The binder covers a mixed surface on a SUKH-4 family immunity protein from Gimesia, where aromatic and aliphatic side chains lie among acidic loops. It is a 63-residue minibinder and meets this surface with its first and third helices. All structures, and all gains, losses and neutral effects described here, are computational estimates rather than measurements.

Target sequence, possibly a single domain of the protein: MSPESFCERWCDDEDEVLIAFPAQSVAGLSIPETSREFLKSAGLPDSAAPFLDFQAPESGVLPDVSEKWNQDPSFQRYRIIGNNGSGDPVCLDEAENGRVVYLNHDLNFKPVLINSSITALAESLLIYRQFVRDCQEQNGEDAWLDCDISEALLVRLNHDLTRIDSTGISPGCFWSMELERLREGDS

Starting binder sequence: MSPEDRELVHQAHANVRALKARGRLSDDERATLARVRAAFVGVVDPDARGYLAYFLHKIGRRL

This is the structural model for those sequences.
Amino acid sequence: MSPESFCERWCDDEDEVLIAFPAQSVAGLSIPETSREFLKSAGLPDSAAPFLDFQAPESGVLPDVSEKWNQDPSFQRYRIIGNNGSGDPVCLDEAENGRVVYLNHDLNFKPVLINSSITALAESLLIYRQFVRDCQEQNGEDAWLDCDISEALLVRLNHDLTRIDSTGISPGCFWSMELERLREGDS
Amino acid sequence: MSPEDRELVHQAHANVRALKARGRLSDDERATLARVRAAFVGVVDPDARGYLAYFLHKIGRRL
């Protein structure tokens, strides 16, 4: 998905905004050029279902986990782009070609894969947002939060997330756990 | 998710919908928001925290 296409599709309402990353915040990152260009040209949502928030620095480079969380220097590889609903840092992993992880701060900053790349993350967020809207259209405005979701929509979500990033849907990864959460709902 | 947590999530979502529809909250809706924000501090269920953080972020954006 190109940065331009993502901007057009994400920004379909005044409440759906992208936070662009200043050129200086991404210029020195040891990640693919396409990933740096995506962050600069498109950016990321300031907040996206399911429970990911993103921020760019006002100036300077992206902070790292070693500095921000007082961790040893081996955590300098993790550049912070946001947080999840539990307050864990969401990071680009410079040692793994810019894959997107969160570090579970309650489990000694254990990395949990979100997506293989920033571009795959962006497309997955767009697909998930449409899935939430489809749930609401099918079963009412509270359908998503009450897990009142048809099997057909869950199967389609699983299929679409897998097409975007098959590594990101692996057992124990963020999107796999999200699919489990939706299926285990008791509403 | 406990019934108490689910009610908080529903209340936060209702405030998001009100802001989207009208651009502002009524006095009763603002009182509800204040209660939800206060209660959020003590919410421990990870799913409830996720929904509440997400909806409270959307509310803060519009206020």

The covered surface includes target residues D13 to E16, D46 to A49, F51, E141 and D142 in loops, and W144 to D146 and R181 in helices. Every substitution is made in the binder and compared with the reference, the best design so far, which is initially the starting sequence.

## Variant R17K

With R17K in place, the binder is predicted to match the reference. R17, on helix 1, rests against target E141 and forms salt bridges with E141 and D142, and lysine reproduces these interactions. Either long, positively charged side chain appears to suit this acidic loop. The reference keeps arginine.

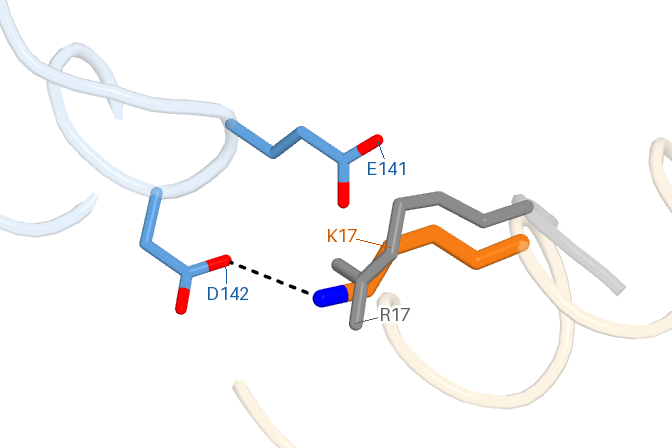
R17K beside target E141 and D142, with the old side chain in gray, the new in orange and target residues in blue. Each close-up shows one of several predicted models, with close polar atoms joined by dashes; the text counts only contacts that most of the models share.

## Variant G50N

The predicted outcome of G50N for engagement of the target is a large improvement. Glycine at this helix 3 position only grazes target F51, whereas asparagine packs against it. A small polar side chain probably fills space that glycine leaves empty beside the ring. This variant becomes the reference.

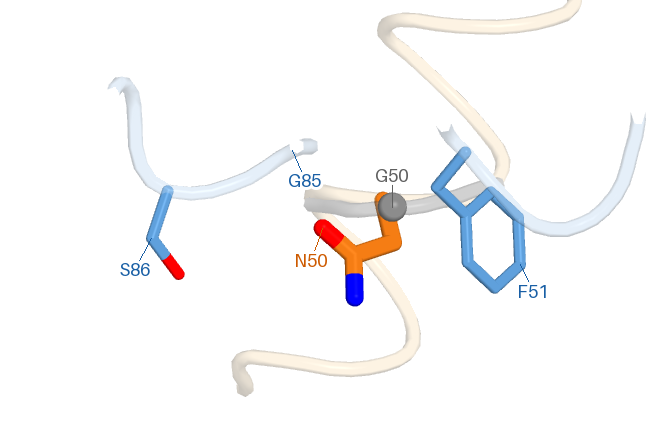
G50N with target F51, G85 and S86.

## Variant Y51F

For Y51F, the computed binding outcome relative to the reference is a large loss. Binder Y51, on helix 3, lies against target F51, W144, L145 and R181, and hydrogen-bonds to R181 and the backbone of W144. Phenylalanine preserves the packing but lacks the hydroxyl and loses those bonds, which suggests that they anchor the ring. Tyrosine is retained.

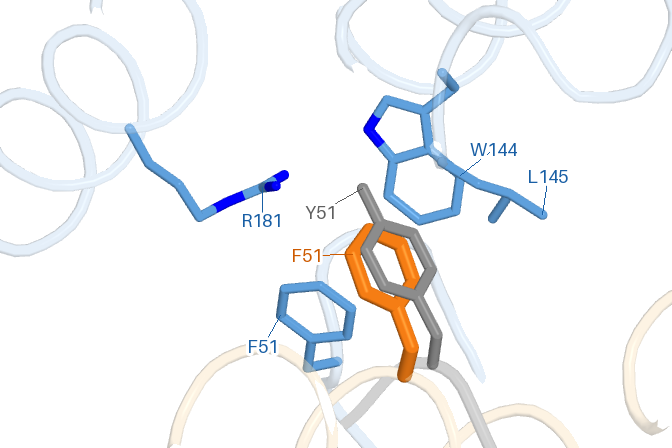
Y51F with target F51, W144, L145 and R181.

## Variant R6Q

Assessed in silico, R6Q makes a weaker binder. R6, on helix 1, packs against target D146, forms a salt bridge with it and hydrogen-bonds to the backbone of L145. Glutamine offers only hydrogen bonding to D146. The shorter, neutral side chain seems a poor replacement for arginine's reach and charge, and R6 stays.

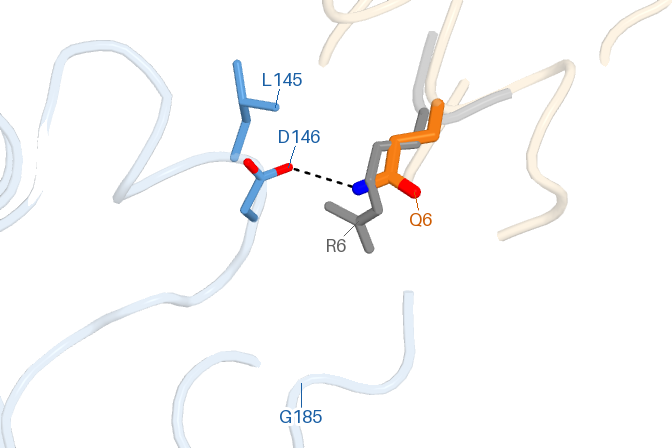
R6Q near target L145, D146 and G185.

## Variant F55E

When the binder is modified by F55E, its predicted affinity falls sharply. F55, on helix 3, leans on target L145, but the glutamate variant yields no reliable bound structure, so its contacts cannot be read. A carboxylate is plausibly ill suited to a nonpolar neighbor on an otherwise acidic surface. The reference is unchanged.

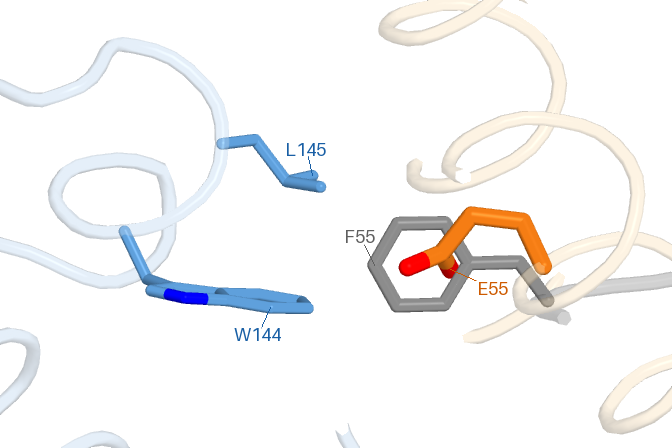
F55E near target W144 and L145.

## Variant K20N

K20N is expected to weaken binding. K20, on helix 1, forms a salt bridge with target D13, while asparagine loses this pairing and merely brushes D15. A long, cationic side chain probably serves better in reaching this acidic loop, and lysine is kept.

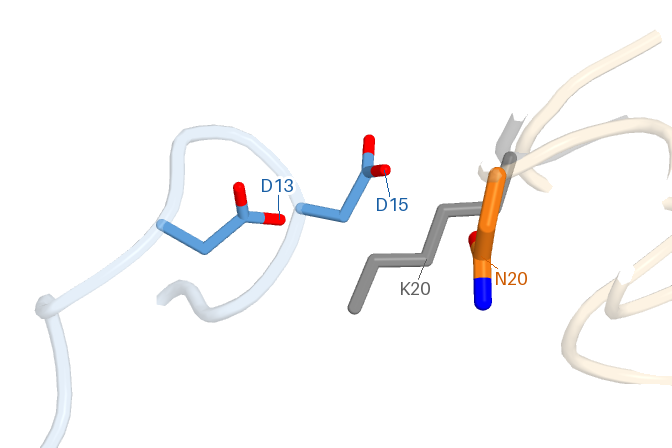
K20N with target D13 and D15.

## Variant H57Y

Carrying H57Y, the binder is predicted to underperform the reference. H57, on helix 3, hydrogen-bonds to target D46 and rests on S47. Tyrosine keeps both interactions and adds packing against D46, so the contacts do not explain the decline. Histidine remains.

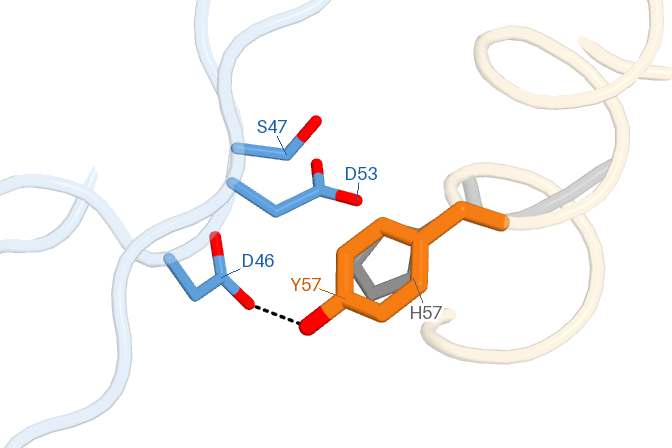
H57Y near target D46, S47 and D53.

## Variant N50Q

The modelled effect of N50Q on target engagement is a large loss. Glutamine, longer by a methylene, still meets target F51 and now reaches G85. Elsewhere, binder Y54 gains a hydrogen bond to the backbone of target A49, and binder H57 leaves target D46 and S47 for D53. The extra length may shift how helix 3 sits, at a cost the new contacts do not repay. Asparagine is retained.

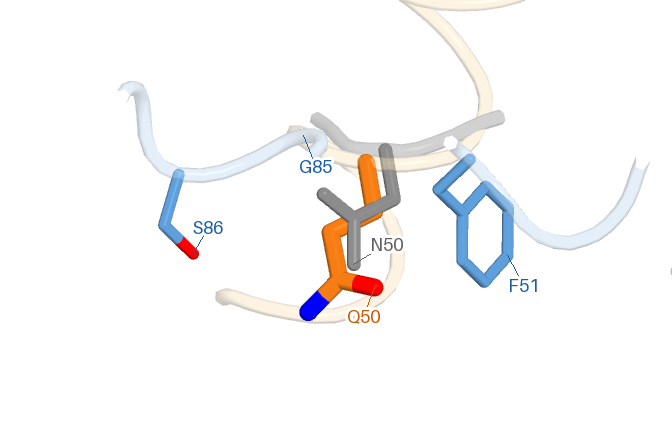
N50Q with target F51, G85 and S86.

## Variant N50F

Set against the reference, N50F brings a large predicted loss of binding. Asparagine packs on target F51, and an aromatic replacement might seem a natural partner for that ring, but no dependable pose emerges. There is probably too little room for so bulky a side chain, and the substitution is dropped.

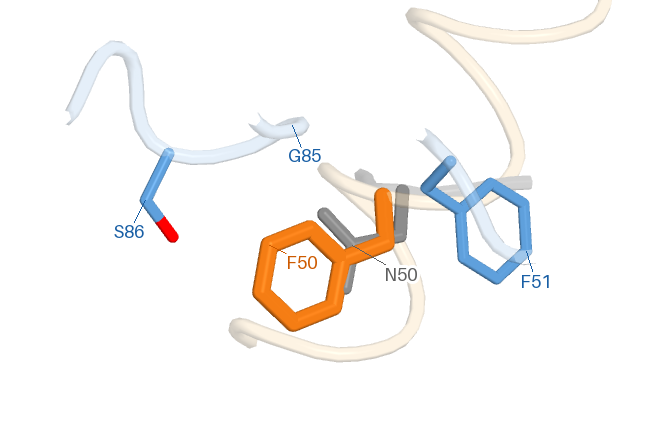
N50F near target F51, G85 and S86.

## Variant V9A

Evaluated computationally, V9A improves the binder. Both valine and alanine at this helix 1 position touch target L145, while binder H13 and F55 cease to pack on it in the variant. These contacts give no clear reason for the gain. Alanine may fit more easily against the leucine, and it generally favors helices more than the β-branched valine does. The variant, carrying G50N and V9A, becomes the reference.

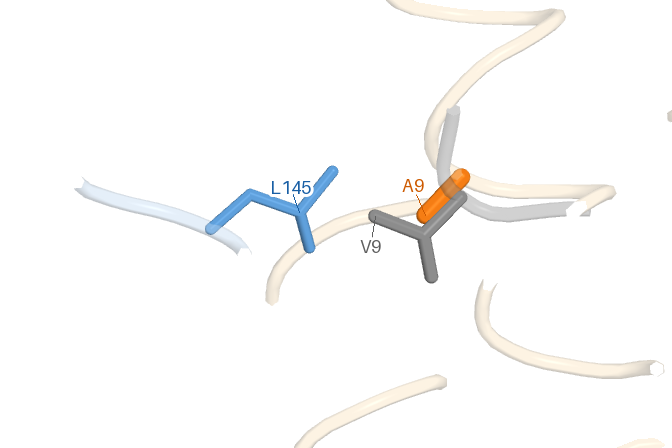
V9A beside target L145.

## Variant N50L

With the introduction of N50L, predicted affinity drops steeply. Leucine keeps the contact with target F51 and, like glutamine, extends to G85. It branches as asparagine does but is nonpolar and somewhat bulkier. Together, the variants at this position suggest that it needs a side chain both compact and polar. N50 stays.

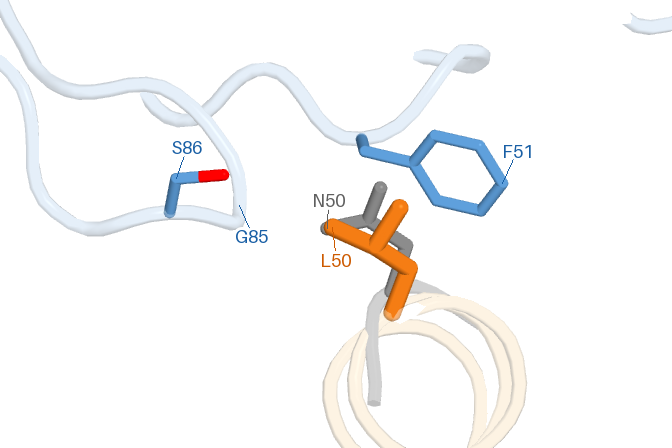
N50L with target F51, G85 and S86.

## Variant Y54F

The expectation for Y54F is that binding remains about the same. Y54, on helix 3, lies across target A48, A49, F51 and W144, and phenylalanine covers the same residues. In contrast to binder Y51, this tyrosine seems to contribute through its ring, with little need for the hydroxyl. The reference keeps tyrosine.

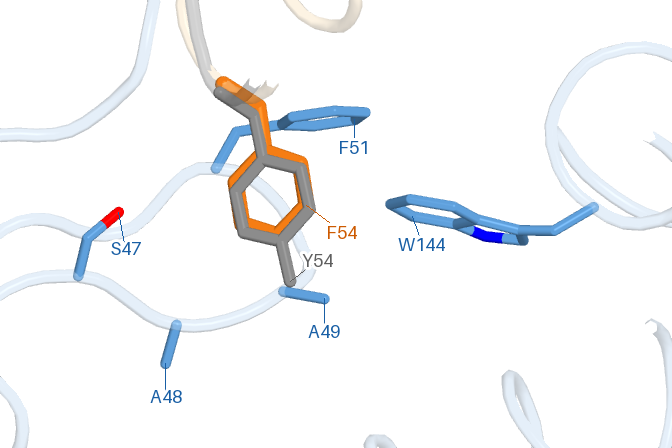
Y54F with target S47, A48, A49, F51 and W144.

## Variant Y51E

With Y51E in place, the binder is predicted to fall far short of the reference. Tyrosine supplies both packing and hydrogen bonds around target W144 and R181, whereas the glutamate variant cannot be placed on the target with confidence. Although glutamate could in principle pair with R181, it removes the ring and would probably bring a charge against target F51, W144 and L145. It is not adopted.

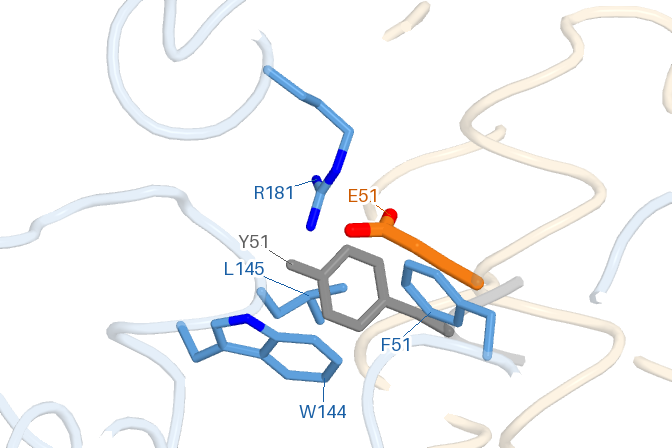
Y51E near target F51, W144, L145 and R181.

## Variant H13S

The computed outcome of H13S for engagement of the target is essentially no change. Binder H13, on helix 1, packs against target E141 and hydrogen-bonds to D142. Serine gives up the packing but keeps the bond, suggesting that a small polar group is sufficient here. Histidine remains in the reference.

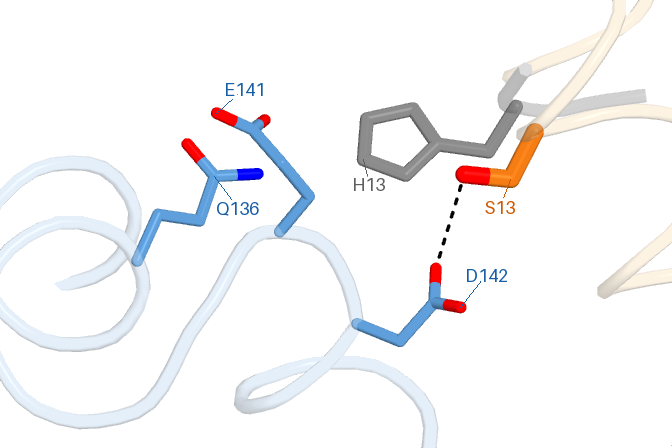
H13S near target Q136, E141 and D142.

## Variant Y54K

For Y54K, the predicted binding outcome is a large loss relative to the reference. The tyrosine ring covers target A48, A49, F51 and W144, and with lysine no trustworthy complex is obtained. Despite the target's many acidic residues, this patch is nonpolar, and a flexible, charged chain probably cannot stand in for a flat ring. Y54 is kept.

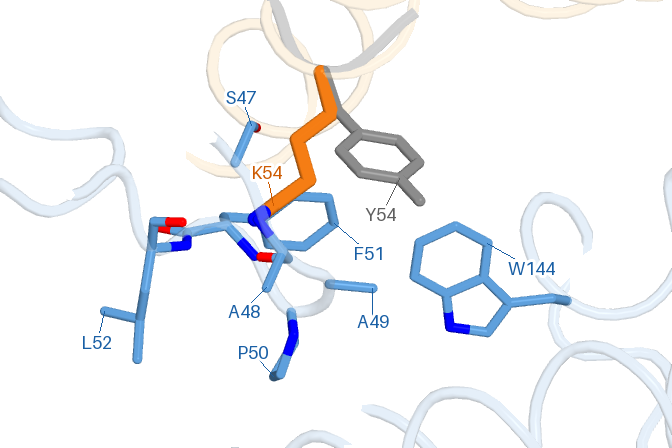
Y54K laid onto the reference pose, with target S47 to L52 and W144.

## Variant Y54W

Examined in silico, Y54W gives a much poorer binder. Tryptophan touches target A48, A49, F51 and W144 just as tyrosine does. Farther along helix 3, however, binder H57 loses its contacts with target D46 and S47, and binder K58 loses its salt bridge with target E16. The larger ring system may lever this end of the helix away from the surface. The reference is unchanged.

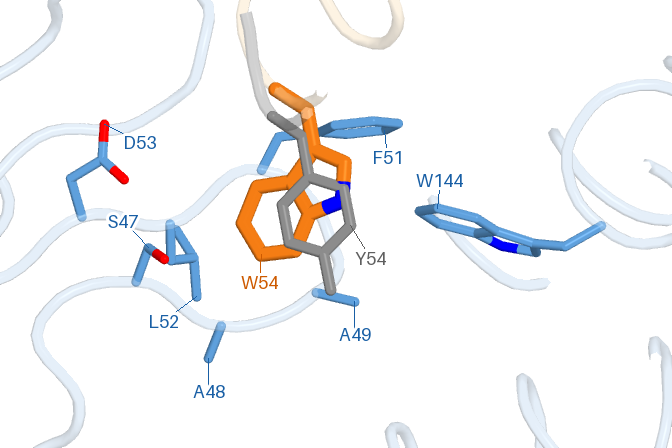
Y54W among target residues including A48, A49, F51 and W144.

## Variant Y51I

When the binder is altered by Y51I, its modelled affinity falls greatly. Isoleucine still packs on target F51 and L145 but loses both the packing and the hydrogen bonds that tyrosine makes with W144 and R181. Binder R49 and N50 gain hydrogen bonds to the backbone of target G85, evidently without compensating. Every replacement at this position is consistent with a need for both ring and hydroxyl, and tyrosine stays.

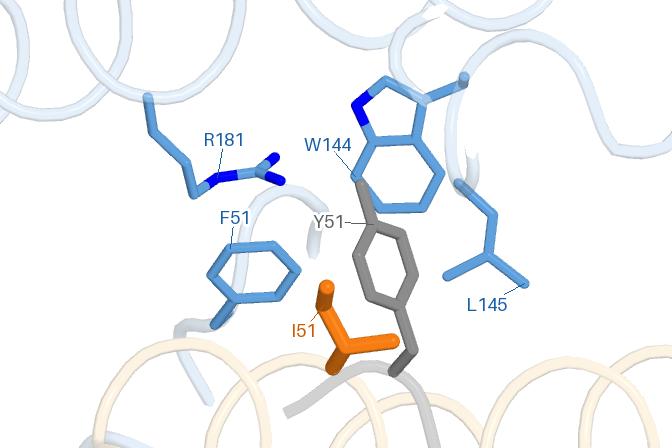
Y51I with target F51, W144, L145 and R181.

## Variant R62I

R62I is expected to leave binding roughly unchanged. R62, at the end of helix 3, forms salt bridges with target E14 and D15 and packs against D15. Isoleucine keeps only the packing. Ion pairs at the edge of an interface are often exposed to solvent, which may explain why these contribute so little. The reference retains arginine.

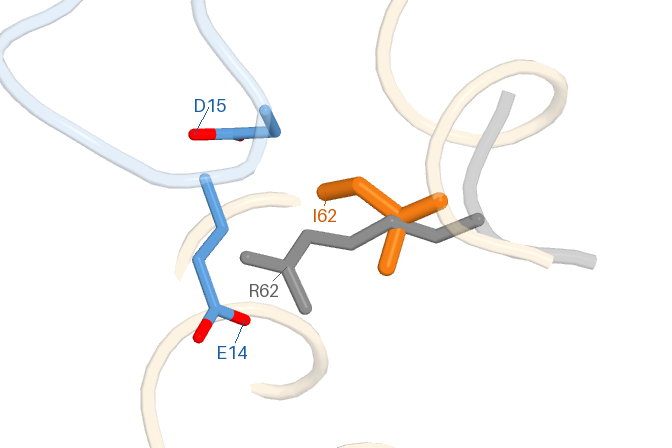
R62I beside target E14 and D15.

## The complex and its requirements

The best design overall carries G50N and V9A. It is predicted to bind far better than the starting design, and its interface is modelled with confidence.

Final binder sequence: MSPEDRELAHQAHANVRALKARGRLSDDERATLARVRAAFVGVVDPDARNYLAYFLHKIGRRL

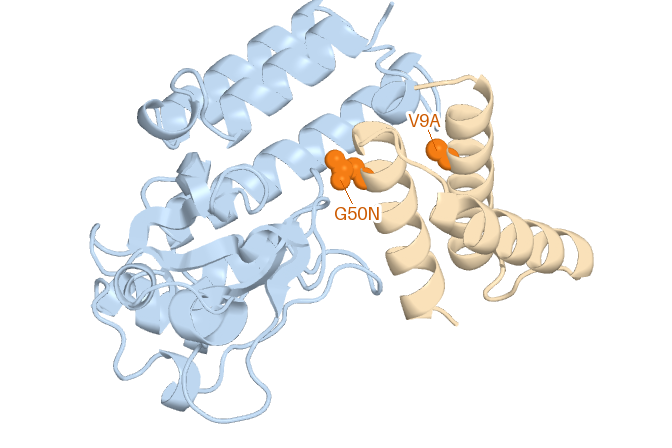
The whole final complex, with the target in pale blue, the binder in pale orange and the side chains that differ from the start as orange spheres.

The predictions favor a closely fitted helix 3 over the nonpolar patch around target F51, W144 and L145. Binder position 51 calls for tyrosine, whose ring packs into the patch while its hydroxyl bonds to R181 and the W144 backbone. Position 54 takes tyrosine or phenylalanine, and position 50 prefers the compact, polar asparagine. Near target L145, alanine is favored over valine at binder position 9, and phenylalanine over glutamate at 55, although F55 makes no direct contact in the final model.

Around this patch, the predictions favor basic and polar partners for the target's acidic residues: arginine at binder position 6 for D146, arginine or lysine at 17 for E141 and D142, and histidine at 57 for D46. Lysine is also preferred at 20, though its salt bridge to target D13 is absent from the final model. Binder positions 13 and 62 are more forgiving, accepting serine and isoleucine respectively.

The changes to avoid, according to these models, are glutamate at binder position 51 or 55, lysine at 54, removal of the hydroxyl at 51, shorter neutral residues at 6 or 20, and added bulk at 50, 54 or 57, even where a larger side chain touches more of the target.